Substitutions in a nanobody against a Pseudomonas DUF7693 protein

The target is a DUF7693 domain-containing protein from Pseudomonas, possibly just one domain of it: MTALLTARDVCQRLREAALGVLMFNRSETPADTGLVAVDIEGWRLLLDVEGGRLHHCEQCRCPDGREWHFNSRYGTDPVNLLSTWELAQIENLLKH

The starting nanobody, numbered sequentially along its chain, is: EVQLVESGGGLVQPGGSLRLSCAASGRTSDLSSMAWFRQAPGQEREFVAGINLSDGSTLYADSVRGRFTNSRDNSKNTLYLQMNSLRAEDTAVYYCAATVFSLYSERIRPRNFLYWGQGTLVTVSS

This is the structural model for those sequences.
Amino acid sequence: MTALLTARDVCQRLREAALGVLMFNRSETPADTGLVAVDIEGWRLLLDVEGGRLHHCEQCRCPDGREWHFNSRYGTDPVNLLSTWELAQIENLLKH
Amino acid sequence: EVQLVESGGGLVQPGGSLRLSCAASGRTSDLSSMAWFRQAPGQEREFVAGINLSDGSTLYADSVRGRFTNSRDNSKNTLYLQMNSLRAEDTAVYYCAATVFSLYSERIRPRNFLYWGQGTLVTVSS
Repeated sequence: MTALLTARDVCQRLREAALGVLMFNRSETPADTGLVAVDIEGWRLLLDVEGGRLHHCEQCRCPDGREWHFNSRYGTDPVNLLSTWELAQIENLLKH
Repeated sequence: EVQLVESGGGLVQPGGSLRLSCAASGRTSDLSSMAWFRQAPGQEREFVAGINLSDGSTLYADSVRGRFTNSRDNSKNTLYLQMNSLRAEDTAVYYCAATVFSLYSERIRPRNFLYWGQGTLVTVSS
């Protein structure tokens, strides 16, 4: 059985990047459709970003192969679990 | 950085067959899935077929199920699309795409793929 990441796992990784504990990098090959690929020390995420605002996390994969993906009907968005301050920090990191 | 190069397109009559290839190079160990998309004139790119690289599982668009087969040469980082029983409506530019994420039925849109080839033209005409 392939274990799945939870929204809380993804949120925790984003929190650690927001706190500056983990390195947050945008990938060299960003999508031109509003999704931004990022790497948080090996965790690969696709983030929905428009106008500098982070809307949701589309997908995430950690180095051990566990994945999480957003389901708009049934899923909790990890971005919605961030505090206002944490969200602002991530949005600042997306700007460089 | 991953580069994808498609080949194998051409002109074929209805009912014919064609095999497309997509050679991947660069940091291919990061890839979790590869797929074929196609784009006919005046239309959006649409998903055709995809494969998860870890377990070999495949997804197909309903319009090609039973006629097209995805496969991969594990030793060559090459994705193949065998297209049988071709129809005029299969005419399109075919694109190879790849991503670091696994395929799910809700995640087969172009925006979910990070790397793209330049395309190879398939024309089905009598």

Nothing here is tested at the bench: all structures and effects on binding are computed.

What does Y104R+R107Y do in the binder's CDR3 loop? It comes out ahead in the prediction and becomes the incumbent, the design that later trials build on. Binder position 104 stays against target H69 and hydrogen-bonds to it instead of E67. Binder Y107 gives up a salt bridge to target E58 but still touches E58 and Q59, bonds to the F70 backbone and adds contact with H69. Binder R111 shifts its salt bridge from target D48 to E58. An aromatic ring may suit this patch, though neither substitution is tested alone.

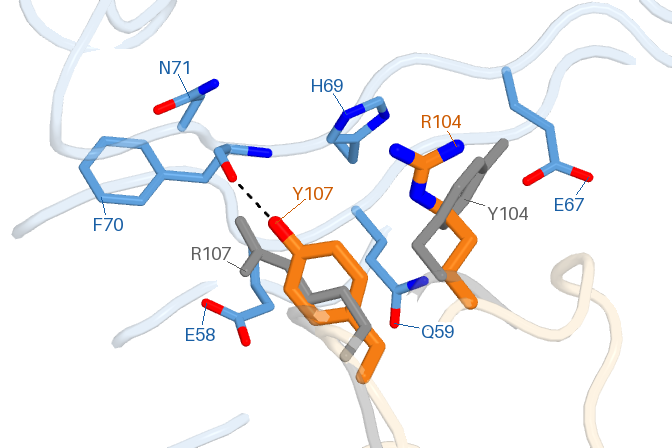
Y104R+R107Y near target E58, E67 and H69, with old side chains gray, new ones orange and target residues blue. The close-ups each come from a single predicted structure, whose polar contacts are dashed; the text follows the consensus of the predictions, so the two can differ.

How does S54R+T58Q fare in CDR2? The prediction is about level, so the incumbent stays. Neither original residue has a steady target contact. Binder Q58 gains none, while R54 merely brings its positive charge near that of target R61.

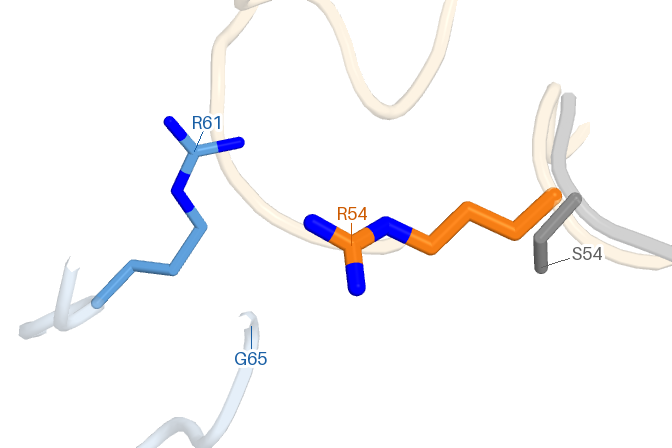
S54R near target R61 and G65.

What about D30V+S102D? This pair comes out far behind, with no reliable bound structure predicted. Valine cannot keep binder D30's salt bridge to target R44. Binder S102 hydrogen-bonds to target E67 through both backbone and side chain, and an aspartate there would probably repel that glutamate. Either change could be responsible.

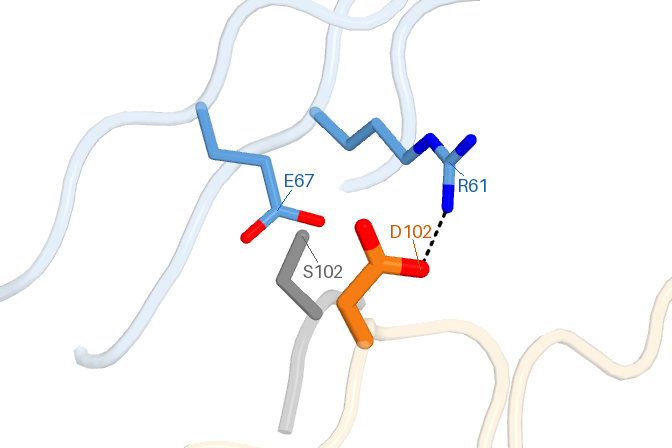
S102D beside target R61 and E67.

What follows from R111Q+N112I? The prediction puts it far behind and cannot place the binder with confidence. In the incumbent, R111 lies against target T33 and L35 and pairs with E58, while N112 hydrogen-bonds to target E58 and Q59. Removing both the charge and the amide may leave this acidic spot without enough partners.

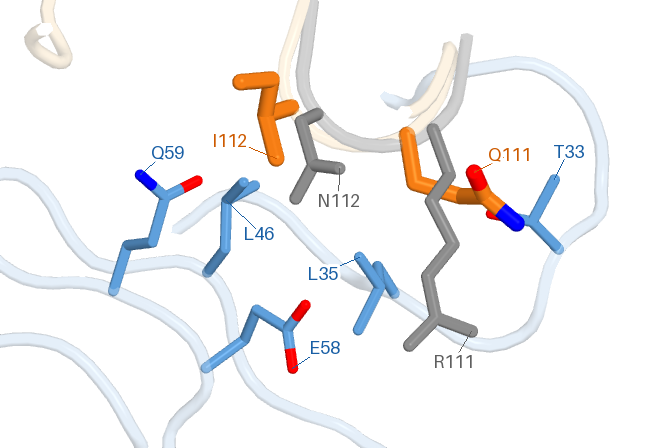
R111Q+N112I overlaid on the incumbent's pose, near target T33, L35, E58 and Q59.

How does F101L+S102V+Y107V compare? It falls far behind, and its modelled position is uncertain. Binder F101 nestles among target strand residues R44, L45, L46, Q59, C60 and R61. Smaller aliphatic side chains probably cover less surface than the rings of binder F101 and Y107, and V102 has no hydroxyl to offer target E67.

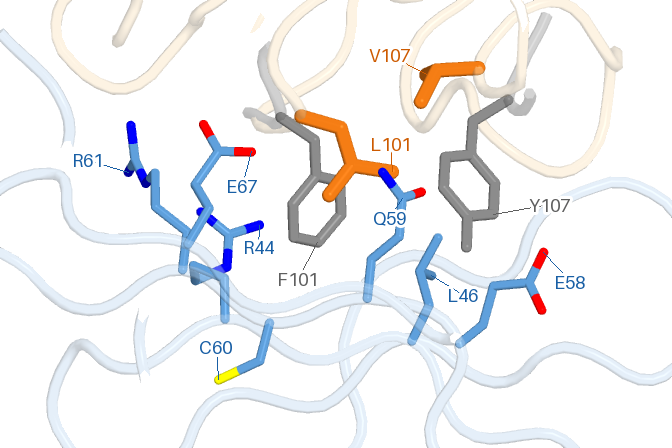
F101L and Y107V overlaid on the incumbent's pose, near target R44, L46, Q59 and R61.

Where does S32I+S102A land? Behind the incumbent, in the prediction. Binder position 32 exchanges a hydrogen bond to target R61 for simple packing, and A102 holds target E67 only through its own backbone. Binder V100 and R111 also lose their bonds to target R61 and E58, respectively. The thinner polar network plausibly explains the setback.

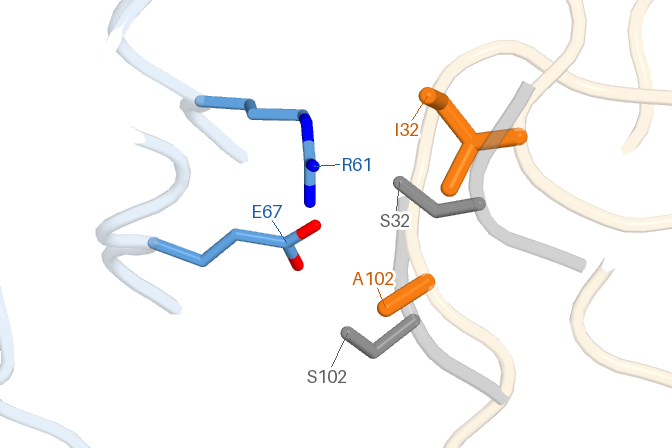
S32I+S102A beside target R61 and E67.

And S102K+Y107N? The model places it behind. Binder K102 keeps the backbone bond and rests against target E67, but forms no salt bridge despite the opposite charge. Binder N107 only grazes target Q59, where tyrosine spans E58, Q59 and H69 and bonds to F70. Binder N112 also loses its bond to target E58. Charge matching apparently does not make up for these losses.

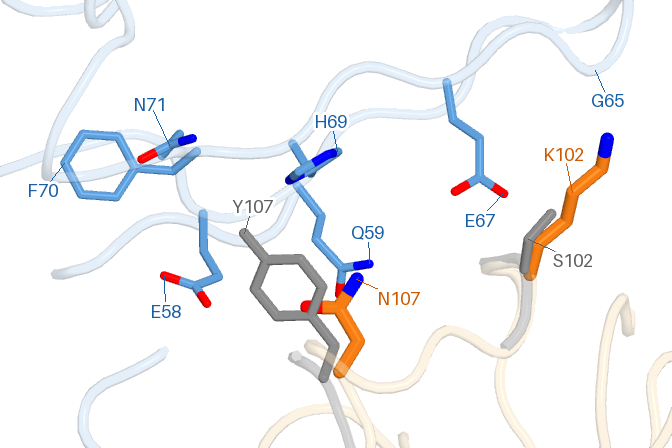
S102K+Y107N near target E58, Q59, E67 and H69.

What is the effect of V100D+F101Y+F113N? It trails far behind in the prediction, without a dependable binding arrangement. Binder V100 normally leans on target R44 and makes a backbone bond to R61, while binder F113 just brushes target P30. A charge at 100 or an extra hydroxyl at 101 may disturb close packing, but the trial cannot separate the causes.

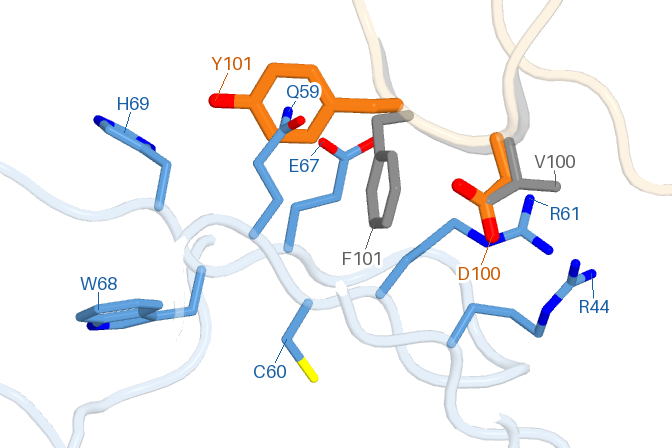
V100D and F101Y overlaid on the incumbent's pose, near target R44, Q59 and R61.

What happens with N112S+L114D+Y115F? The variant comes out far behind, and the model finds no convincing complex. Binder L114 contacts target L46, a nonpolar neighbor that likely suits aspartate poorly. Serine may be too short for binder N112's bonds to target E58 and Q59. Binder Y115 has only a glancing contact with target R44 to lose.

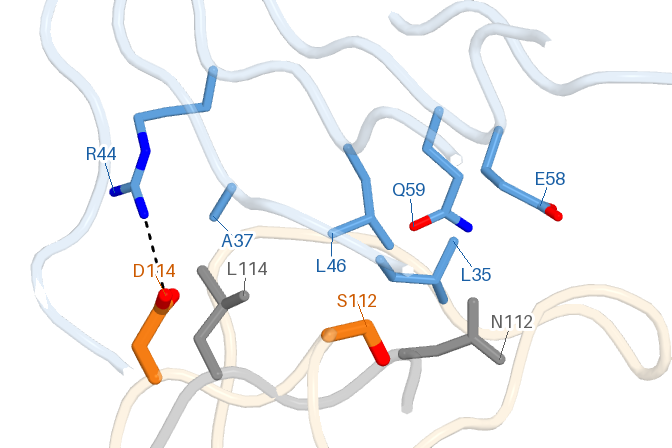
N112S and L114D near target L46, E58 and Q59.

How does S32R+F101S turn out? Far behind in the prediction, with the binder's placement unresolved. Serine removes the broadly packed ring at 101. Arginine replaces binder S32's hydrogen bond to target R61 with a charge that could repel it, so both substitutions are plausible liabilities.

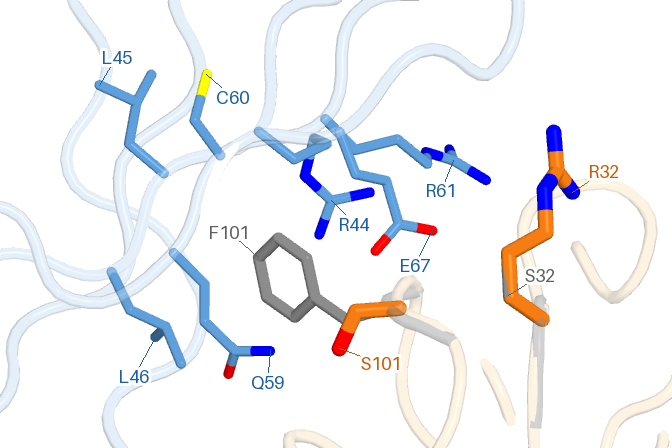
S32R+F101S overlaid on the incumbent's pose, near target R44, L46 and R61.

What comes of S32G+N52D+N112Y? The prediction puts it ahead, and all three substitutions join the incumbent. Binder Y112 trades hydrogen bonds to target E58 and Q59 for packing against L35 and E58. Binder G32 lets go of target R61, and position 52 has no steady contact before or after. New hydrogen bonds link binder Y107 and R111 to the backbones of target E58 and T33, respectively, and binder Y115 to target R44, although R111 loses its E58 salt bridge. The new ring's fit against leucine is a likely contributor, but is not isolated.

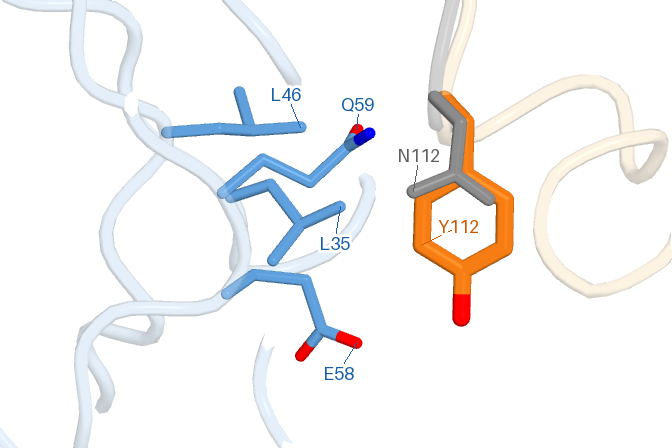
N112Y among target L35, L46, E58 and Q59.

Where does R104G+Y107T+Y115R stand? It comes out far behind, with no trustworthy predicted complex. Binder R104 and Y107 both lie against target H69, which glycine and threonine probably cannot cover. At binder position 115, a hydrogen bond to target R44 gives way to a potentially repulsive positive charge.

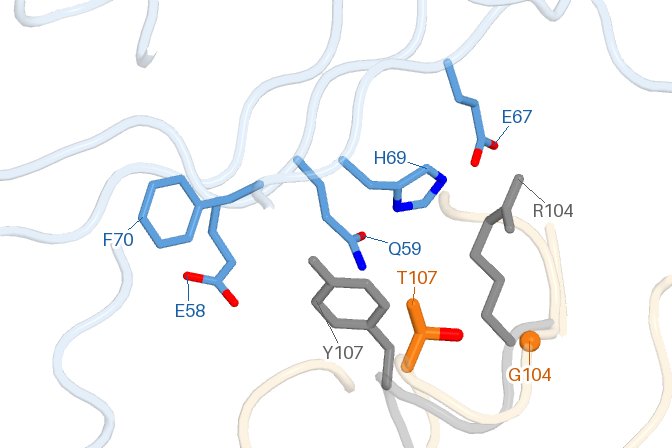
R104G and Y107T near target E58, Q59, H69 and F70.

What does F101G+S102D bring? The model leaves it far behind and settles on no clear placement. Glycine removes the binder's phenyl ring from the target strands, and aspartate puts a negative charge by target E67. Lost packing and repulsion could both contribute.

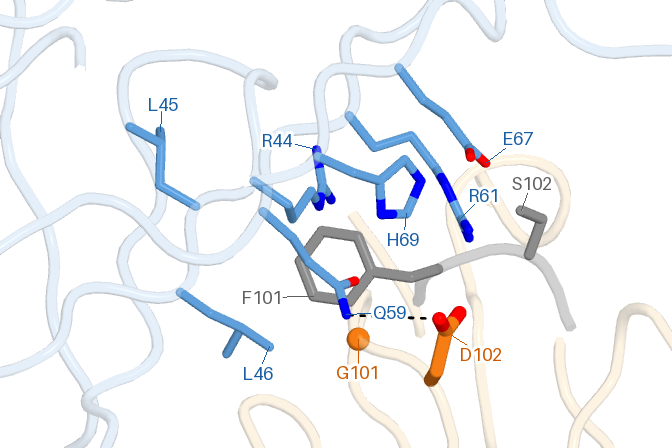
F101G+S102D near target R44, L46, R61 and E67.

How does S54R+S57T+E106D fare? It comes out ahead in the prediction and becomes the incumbent. Binder R54 now forms a salt bridge with target E67 and lies against R61 despite their like charges. Binder T57, like the serine it replaces, has no steady contact, and D106 gains a faint one with target N71. Binder F101 also reaches target E67, and Y107 adds a hydrogen bond to target E58. The salt bridge may help, but the earlier trial containing S54R shows neither that bridge nor a gain, so its value seems to depend on the surrounding sequence.

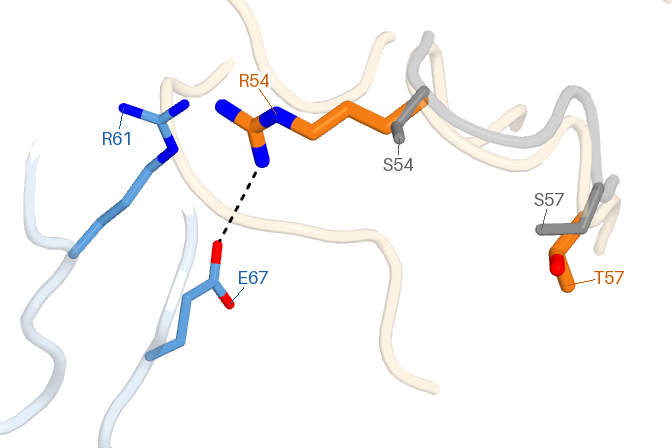
S54R and S57T with target R61 and E67.

What about F101Y+D106T? It lands far behind, with the binder predicted to sit differently. Binder Y101 leaves the phenylalanine's site for target P30, T33, L35 and L46, while binder T106 hydrogen-bonds to target F70 and S72. The original site may not accommodate the ring's hydroxyl, consistent with the other F101Y variant, though neither tests it alone. New hydrogen bonds need not mean a better design.

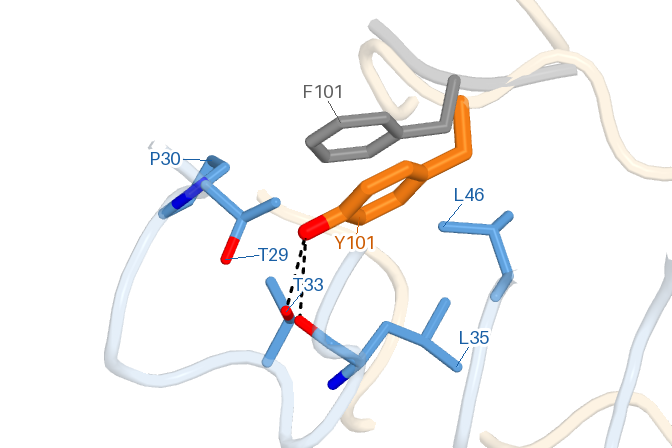
F101Y near target P30, T33, L35 and L46, with the incumbent overlaid on the new pose.

How does F101N+R104I+R111T compare? It finishes far behind in the prediction, lacking a credible bound position. Asparagine removes the ring at 101, isoleucine replaces the arginine resting on target H69, and threonine cannot keep binder R111's salt bridge, now with target D48. Several parts of the interface probably suffer together.

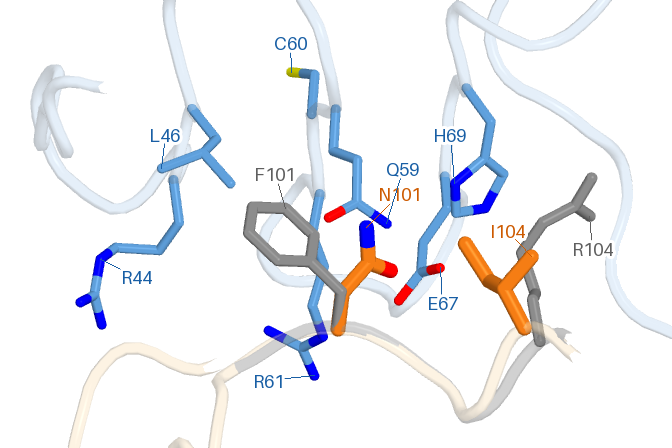
F101N and R104I overlaid on the incumbent's pose, near target R44, R61, E67 and H69.

The best design carries S32G+N52D+S54R+S57T+Y104R+E106D+R107Y+N112Y and comes out far ahead of the start in the prediction, with a confidently modelled interface: EVQLVESGGGLVQPGGSLRLSCAASGRTSDLGSMAWFRQAPGQEREFVAGIDLRDGTTLYADSVRGRFTNSRDNSKNTLYLQMNSLRAEDTAVYYCAATVFSLRSDYIRPRYFLYWGQGTLVTVSS

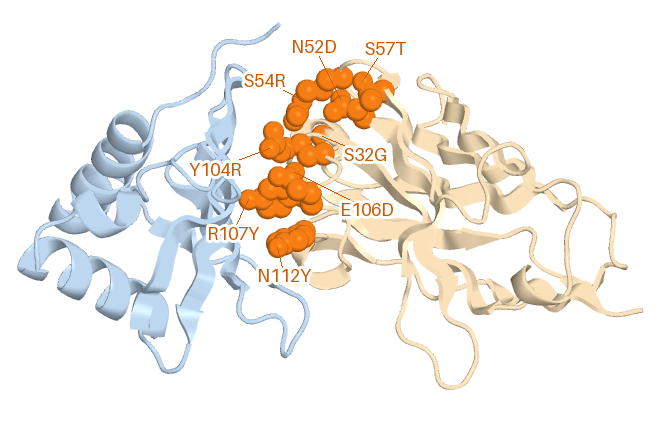
The final complex, with the target pale blue, the binder pale orange and side chains that differ from the start as orange spheres.

For this target, the predictions favor an interface carried mainly by CDR3, with aromatic rings laid against the target's strands. They favor phenylalanine at binder position 101 against target R44 to L46 and Q59 to R61, tyrosine at 107 across target E58, Q59 and H69, and tyrosine at 112 against target L35 and E58. Polar partners surround these rings: binder S102 offers a small hydroxyl side chain to target E67, binder R104 rests on target H69, and binder D30, R54 and R111 pair with target R44, E67 and D48, respectively.

The predictions disfavor designs that replace binder F101, even with tyrosine, shrink Y107, replace S102, strip the charge from D30 or R111, or put aspartate at V100 or L114. Because every trial combines substitutions, these preferences for individual positions remain inferences.